# Reading Side-Chain Changes at a Type III Restriction Enzyme Surface

The target is a bacterial protein of the type III restriction enzyme, res subunit family; the chain shown may be a single domain of it.

Target sequence: MPEKEASFTEDFEKIDGIAKNVYEEFYNRKQYLGKENEEKFIKFLESQKNIIWWHKQDDSGRNTFAIEYFDTQEKKSRLFYPDFIIKTKDKIFLLDPKNDITAKSKETADKNNALQKWIKKNLSKYDFEIIGGIVIEKYPSWIINKKDNYVYENEKDWKLLEI

Starting binder sequence: MEIRIIRKGKRTREGQSDAFLAAFAEMAKRGLHPRDYRVRLEIIFDGDYLTLILRFRPKKKKRQ

Backbone model:
Amino acid sequence: MPEKEASFTEDFEKIDGIAKNVYEEFYNRKQYLGKENEEKFIKFLESQKNIIWWHKQDDSGRNTFAIEYFDTQEKKSRLFYPDFIIKTKDKIFLLDPKNDITAKSKETADKNNALQKWIKKNLSKYDFEIIGGIVIEKYPSWIINKKDNYVYENEKDWKLLEI
Amino acid sequence: MEIRIIRKGKRTREGQSDAFLAAFAEMAKRGLHPRDYRVRLEIIFDGDYLTLILRFRPKKKKRQ
């Protein structure tokens, strides 16, 4: 079950103090942009009583859930892999934590717009509710944007993340 | 001792994502919690189709 084969050990490290990851042991990449912000989000998730499990998708090629989106800057289709997939009793959350700089990007807008469209299209396909969005930190918690026309600066679109 | 959740789908991005979500949601519905079970994911591709398998083995002891 530890899927971290010897070939991943150099770039990955085991993260201690993890109780709710979908796998018995959680390994994360040692270095990447936004790691500190993501570690704060993992701590937040570990503190949430309603979470049955969470799964972090990584860039190792084992990403298994993705949504196609059109990148309006590069003018081509790309895949969006939400960083976190989270299960509670009756809901699945598809969440992508960003810092303020990346949350402002056009790429983030394209990703979130496609995510909301995907959720609407698939709303009745499953026997659980699907909630998705971009999340940013608002101490001591996090806020989520679920608008299908993503405008970072519109403060009304950001709501407390309730798991 | 091994419990399996199996989902088949078309070998497309949509089919893979659907199988993934359905399998992991069923895991929680069945009470196969990660605190009690070791979980492994396998995806098998066969022509135009895929089979996604979650495998669950009970954890034997609290220390190893």

Every structure and every outcome below is a computer prediction made at the binding interface, not a laboratory measurement.

## p.Ala28Ile/p.Pro34Ile

Entry for p.Ala28Ile/p.Pro34Ile: relative to the parent sequence, here the starting binder, predicted binding deteriorates sharply. Binder Ala28, on the first helix, rests against target Lys87. Binder Pro34, in the loop after that helix, sits against target Val22 and Trp53. With both changes in place, neither isoleucine can be modelled reliably at the interface. The added bulk may suit these spots poorly, but the two changes arrive together and cannot be judged separately. The parent sequence stays as it was.

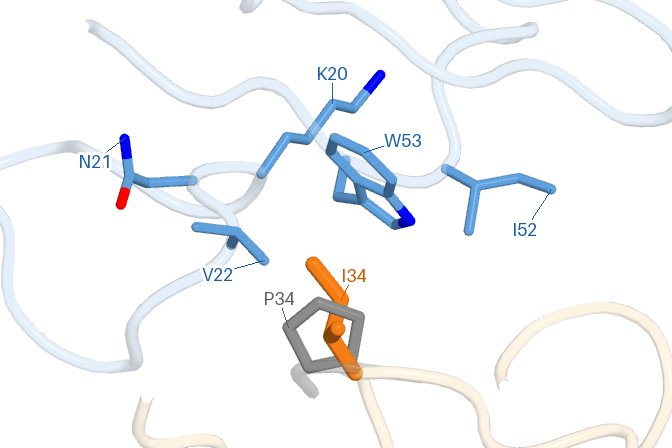
Close-up of p.Pro34Ile, with the old side chain in gray, the new one in orange and target residues Lys20, Asn21, Val22, Ile52 and Trp53 in blue. Each close-up shows one of several predicted models, with close polar atoms joined by dashes; a bond that most other predictions lack is treated as absent in the text.

## p.Phe20Leu/p.Phe24Met

Substitution set p.Phe20Leu/p.Phe24Met, standing against the parent sequence: it is predicted to underperform by a wide margin. Both positions lie on the first helix. In the parent, binder Phe20 touches target His55, Thr64, Phe65 and Ile85, while binder Phe24 touches target Val22 and Trp53. Neither replacement settles into a trustworthy modelled position. Leucine and methionine are nonpolar too, so the loss of the aromatic rings is a plausible reason, though the pair leaves each change's share unknown. Neither is kept.

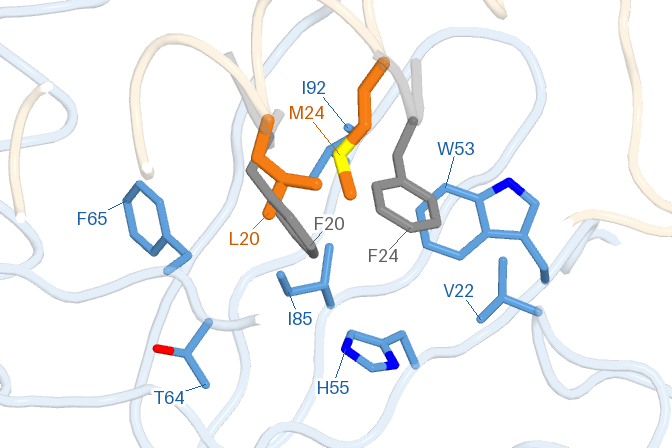
Close-up of p.Phe24Met and p.Phe20Leu with target residues Val22, Trp53, His55, Thr64, Phe65, Ile85 and Ile92.

## p.Ser17Asn

Relative to the parent sequence, p.Ser17Asn makes the predicted interaction with the target stronger. Residue 17 is on the binder's first helix. Serine lies against target Phe65, and its side chain hydrogen-bonds to the backbone of target Ala66; asparagine does both of these things as well. Elsewhere the model even loses contacts: binder Arg13 gives up its hydrogen bond to the backbone of target Thr64, and binder Phe20 no longer reaches target His55. The contacts therefore don't explain the gain. They show only that a somewhat larger polar side chain is accommodated here. Asn17 is carried forward in the new parent sequence.

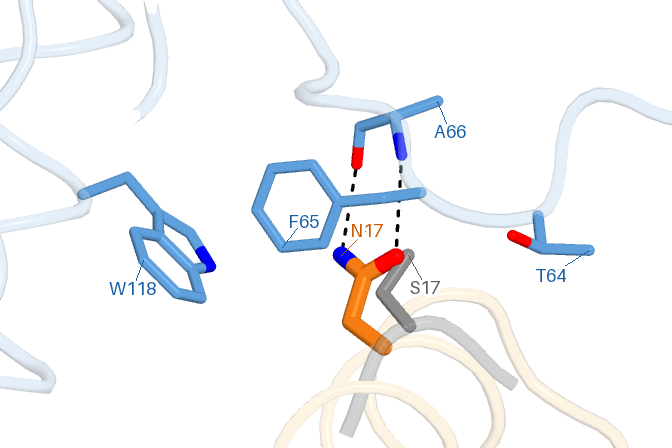
Close-up of p.Ser17Asn with target residues Thr64, Phe65, Ala66 and Trp118.

## p.Asp18Leu

p.Asp18Leu weakens predicted binding. In the parent, binder Asp18, on the first helix, forms a salt bridge with target Lys125 and a hydrogen bond to target Tyr126. Leucine keeps only a nonpolar contact with Tyr126. New contacts appear elsewhere, from binder Arg13 to the Thr64 backbone, Pro34 to target Asn21 and Ile43 to target Asn63, yet they don't make up the difference. A likely reason is that an uncharged side chain cannot pair with the lysine. Asp18 stays.

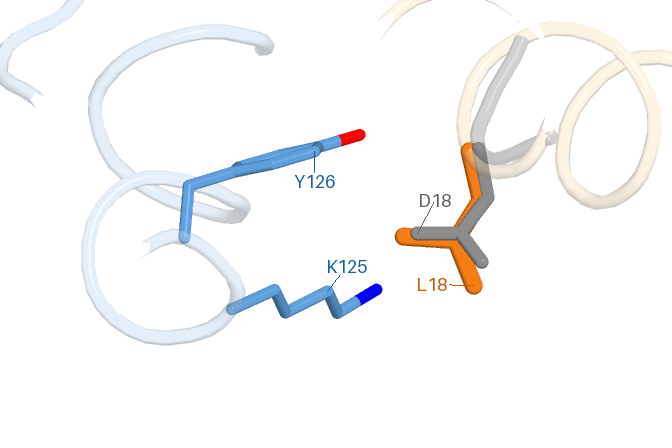
Close-up of p.Asp18Leu with target residues Lys125 and Tyr126.

## p.Arg35Asp

Provided p.Arg35Asp is present, the binder's hold on the target is predicted to loosen greatly. Binder Arg35 sits in the loop after the first helix and makes no lasting contact with the target. Aspartate makes only a marginal one, with target Ala19. Meanwhile, the salt bridge between binder Lys59 and target Glu24 disappears from the model. Reversing the charge may disturb the electrostatics around this loop, but the direct contacts alone don't account for so large a drop. The parent sequence keeps its arginine.

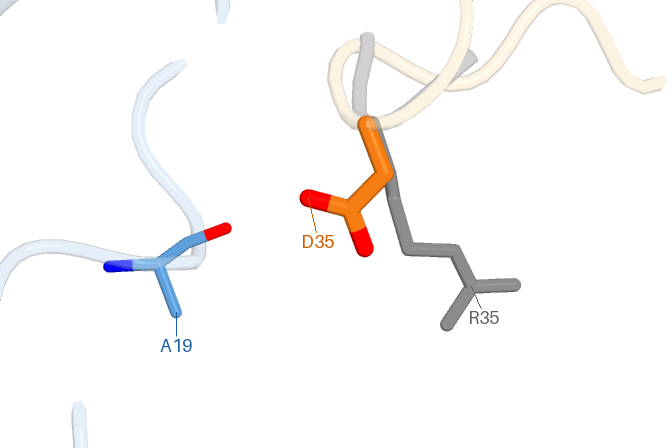
Close-up of p.Arg35Asp with target residue Ala19.

## p.Ala28Leu

For the p.Ala28Leu design, we'd expect binding to be weaker than the parent sequence's. This change tests helix position 28 by itself. Alanine sits against target Lys87, whereas leucine turns up against target Ile52 instead. The salt bridge from binder Lys59 to target Glu24 is also lost. The new nonpolar contact looks sensible on paper, so the likelier problem is size: the larger side chain seems to be a poorer fit than the small one. Ala28 remains.

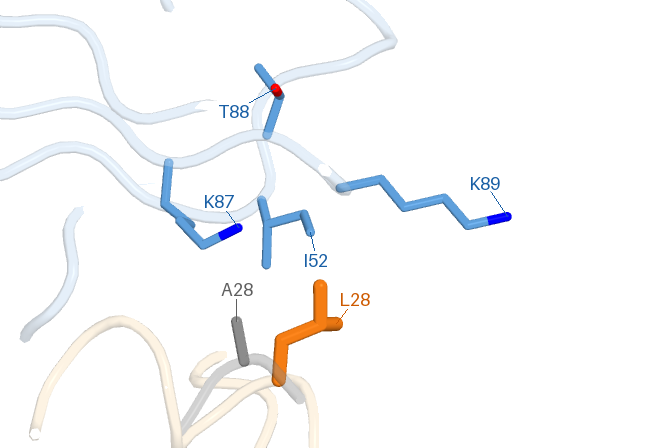
Close-up of p.Ala28Leu with target residues Ile52, Lys87, Thr88 and Lys89.

## p.Arg13Lys/p.Pro34Phe

Entry for p.Arg13Lys/p.Pro34Phe: relative to the parent sequence, predicted binding deteriorates by a large measure. Binder Arg13, on the first helix, lies against target Ala66, and loop residue Pro34 lies against target Val22 and Trp53. Neither new side chain can be placed with confidence. Lysine preserves the positive charge at 13, so charge loss is not the issue there; phenylalanine is much larger than proline, which may matter at 34. No variant here separates the two effects. Both original residues stay.

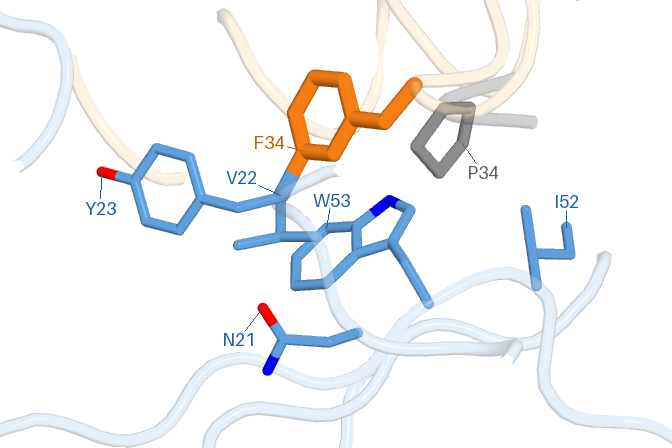
Close-up of p.Pro34Phe with target residues Asn21, Val22, Tyr23, Ile52 and Trp53.

## p.Glu14Asp

Substitution p.Glu14Asp, standing against the parent sequence: it is predicted to roughly match it. Binder Glu14, on the first helix, forms a salt bridge with target Lys125. Aspartate carries the same charge on a shorter side chain, and in the model it loses that bridge, keeping only a faint contact with target Trp118. The shorter reach plausibly explains the lost bridge. That the predicted outcome hardly moves suggests this particular bridge contributes little. The change is not carried forward.

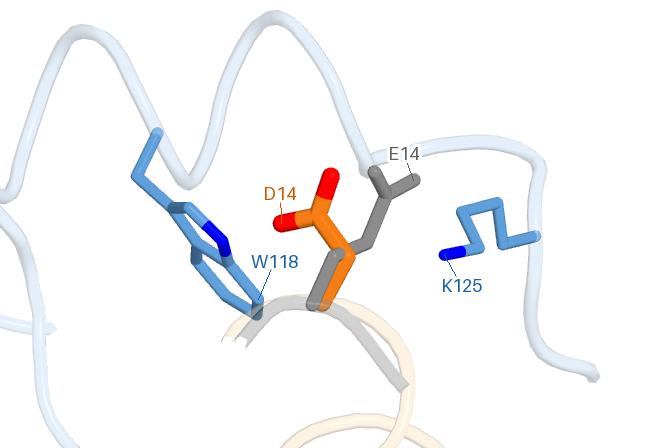
Close-up of p.Glu14Asp with target residues Trp118 and Lys125.

## p.Asn17Ile

Relative to the parent sequence, p.Asn17Ile makes the predicted interaction with the target much weaker. Binder Asn17 touches target Phe65 and holds the backbone of target Ala66 through a side-chain hydrogen bond. Isoleucine finds no dependable place in the model. Its side chain cannot form a hydrogen bond, which is a reasonable explanation given that serine and asparagine both do so here. Asn17 is retained.

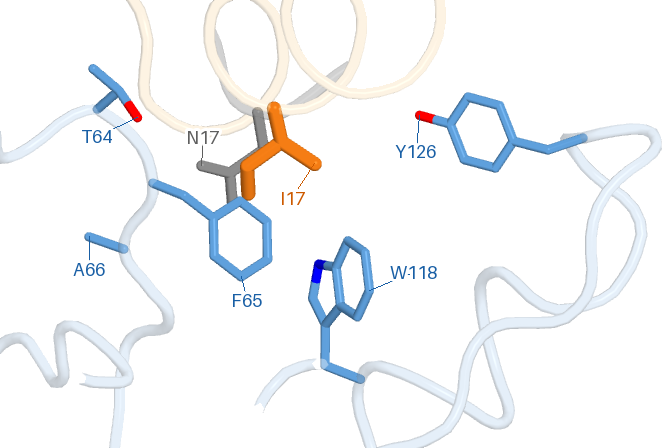
Close-up of p.Asn17Ile with target residues Thr64, Phe65, Ala66, Trp118 and Tyr126.

## p.His33Arg

p.His33Arg improves predicted binding. Binder His33, in the loop after the first helix, only grazes target Ile52, and arginine makes no lasting contact at all. The differences appear on the neighboring helix: the backbone of binder Phe24 now hydrogen-bonds to target Trp53, binder Met27 touches Trp53, and binder Ala28 reaches Ile52. The benefit may therefore be indirect, though how arginine would bring it about is not clear from the contacts. Arg33 joins Asn17 in the new parent sequence.

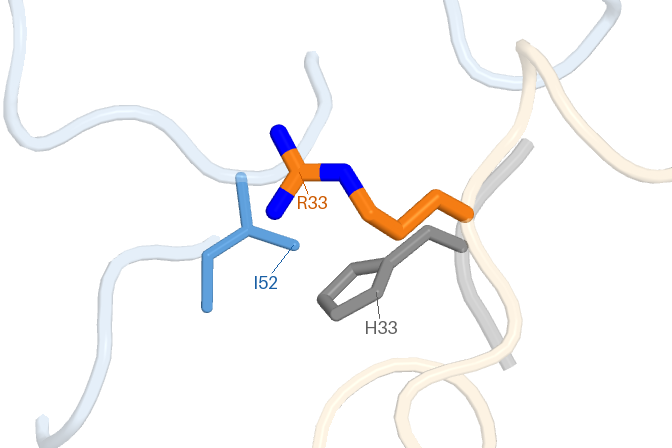
Close-up of p.His33Arg with target residue Ile52.

## p.Ala28Ser/p.Lys62Arg

Provided p.Ala28Ser/p.Lys62Arg is present, the binder's hold on the target is predicted to loosen greatly. Ala28 now touches both target Ile52 and Lys87. Serine keeps Lys87 and gains a hydrogen bond to target Trp53, but gives up Ile52; the backbone hydrogen bond from binder Phe24 to Trp53 also goes. Residue 62, in a loop near the binder's end, has no lasting target contact as either lysine or arginine. Serine's polarity may suit the spot beside Ile52 less well, but the paired changes leave this open. The parent sequence is unchanged.

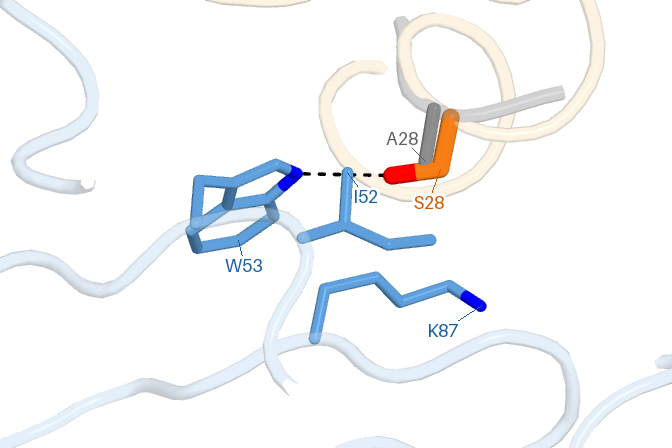
Close-up of p.Ala28Ser with target residues Ile52, Trp53 and Lys87.

## p.Arg35Asp, with Arg33 present

For the p.Arg35Asp design, now built on the newer parent sequence, we'd expect binding to be far weaker than the parent's. Neither arginine nor aspartate at this loop position makes a lasting contact with the target. What does vanish is the backbone hydrogen bond from binder Phe24 to target Trp53. The same charge reversal is thus predicted to be costly in two backgrounds, and an indirect effect seems likely, but the contacts don't establish one. Arg35 stays.

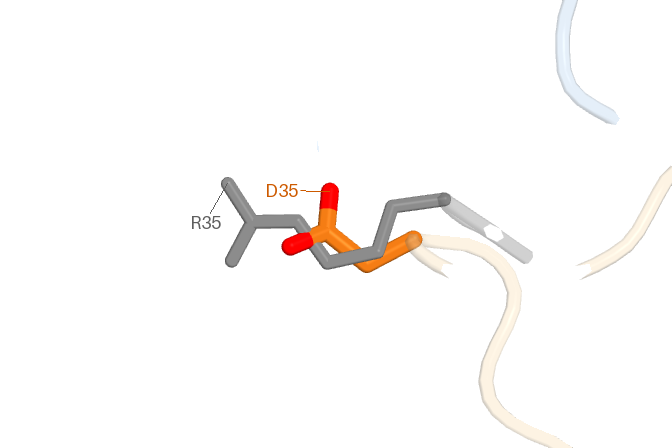
Close-up of p.Arg35Asp, with no target residue close enough to be drawn.

## p.Phe24Tyr

Entry for p.Phe24Tyr: relative to the parent sequence, predicted binding deteriorates. Tyrosine remains against target Val22 and Trp53, just as phenylalanine does, and gains a hydrogen bond to target Tyr23. In exchange, the residue's backbone hydrogen bond to Trp53 is lost. Aromaticity is preserved, so the added polar hydroxyl is the plausible liability in this largely nonpolar setting. Phe24 is kept.

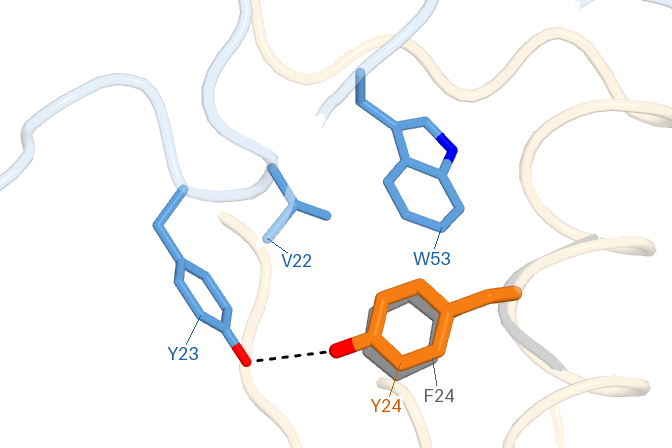
Close-up of p.Phe24Tyr with target residues Val22, Tyr23 and Trp53.

## p.Ala22Leu

Substitution p.Ala22Leu, standing against the parent sequence: it is predicted to outperform it. Binder Ala22, on the first helix, has no lasting contact with the target. Leucine reaches target Tyr126. The larger nonpolar side chain probably helps by covering part of that aromatic residue. Leu22 is carried forward alongside Asn17 and Arg33.

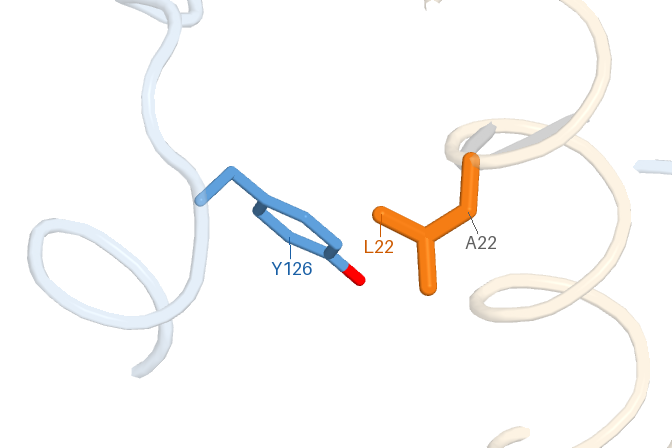
Close-up of p.Ala22Leu with target residue Tyr126.

## p.Asp18Met/p.Met27Trp

Relative to the parent sequence, p.Asp18Met/p.Met27Trp makes the predicted interaction with the target much weaker. Methionine at 18 still touches target Lys125, but without aspartate's salt bridge or its hydrogen bond to Tyr126. Tryptophan at 27, also on the first helix, keeps methionine's contacts with target Val22 and Trp53. Other contacts fall away: binder Leu21 with target Trp118, Pro34 with Val22, and Val39 with Tyr23. Loss of the negative charge at 18 is a plausible contributor, in line with p.Asp18Leu, but tryptophan's share is unknown. Neither change is kept.

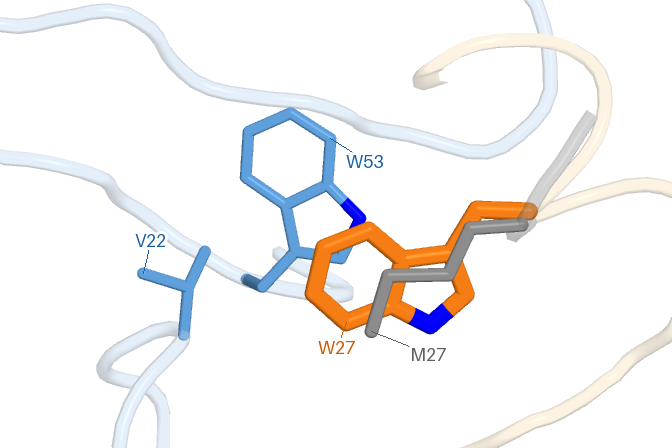
Close-up of p.Met27Trp with target residues Val22 and Trp53.

## p.Gln16Phe/p.Lys61Arg

p.Gln16Phe/p.Lys61Arg improves predicted binding. Binder Gln16, on the first helix, hydrogen-bonds through its side chain to the backbone of target Thr64. Phenylalanine gives that up and lies against target Asn63 and Thr64 instead. Residue 61, in a loop near the binder's end, has no lasting contact before or after. The model also gains contacts from binder Pro34 to target Lys20 and Val39 to Val22, plus the Lys59 salt bridge with Glu24. The larger aromatic surface at 16 may help, but the pair was not split. Both changes enter the parent sequence.

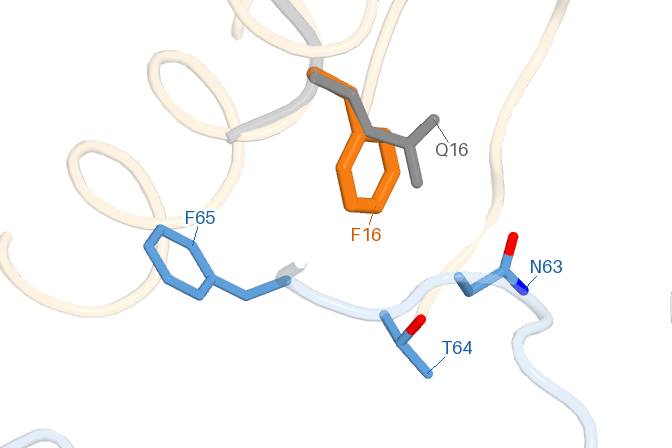
Close-up of p.Gln16Phe with target residues Asn63, Thr64 and Phe65.

## p.Asn17Trp

Provided p.Asn17Trp is present, the binder's hold on the target is predicted to loosen greatly. Asparagine's contact with target Phe65 and its hydrogen bond to the Ala66 backbone have no reliable counterpart, because tryptophan cannot be placed confidently. Its much greater bulk is the likely difficulty. Asn17 stays.

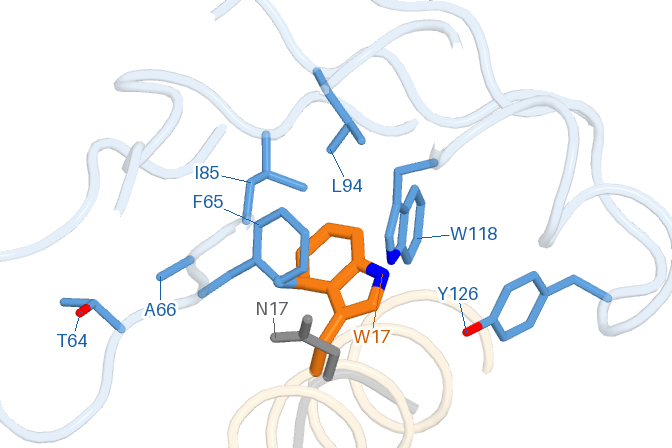
Close-up of p.Asn17Trp with target residues Thr64, Phe65, Ala66, Ile85, Leu94, Trp118 and Tyr126.

The overall best is therefore the parent sequence carrying p.Gln16Phe/p.Ser17Asn/p.Ala22Leu/p.His33Arg/p.Lys61Arg, predicted to bind far better than the starting binder.

Final binder sequence: MEIRIIRKGKRTREGFNDAFLLAFAEMAKRGLRPRDYRVRLEIIFDGDYLTLILRFRPKKRKRQ

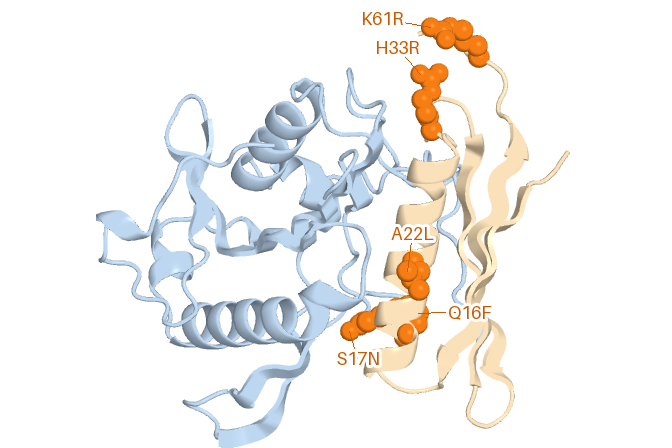
The whole final complex, with the target in pale blue, the binder in pale orange and the side chains that differ from the start as orange spheres.

## What this target wants from a binder

The predictions favor a first helix that presents a mostly nonpolar face with a few well-placed polar groups. Binder Phe20, Leu21, Phe24 and Met27 cover target residues including Val22, Trp53, Phe65, Ile85, Ile92 and Trp118. At 24, phenylalanine is favored over tyrosine; the methionine result came with a change at 20, so it is weaker evidence. Leucine at 22 is favored for reaching Tyr126, and phenylalanine at 16 looks promising, though it was only tried with p.Lys61Arg.

Position 17 calls for a modest polar side chain that can hold the Ala66 backbone: asparagine is favored over serine, and isoleucine and tryptophan are best avoided. Position 18 favors aspartate, facing Tyr126 and Lys125. Position 28 favors small alanine; leucine alone is predicted to be worse, while isoleucine and serine failed only in company.

In the loop, proline at 34 is the safer choice, although its replacements were never tested alone. Arginine is favored at 33, and aspartate at 35 should be avoided, for reasons the contacts leave unclear. Finally, binder Arg40 and Lys59 pair with target Glu5, Glu24 and Glu25, so positive side chains make chemical sense there, though neither position was varied.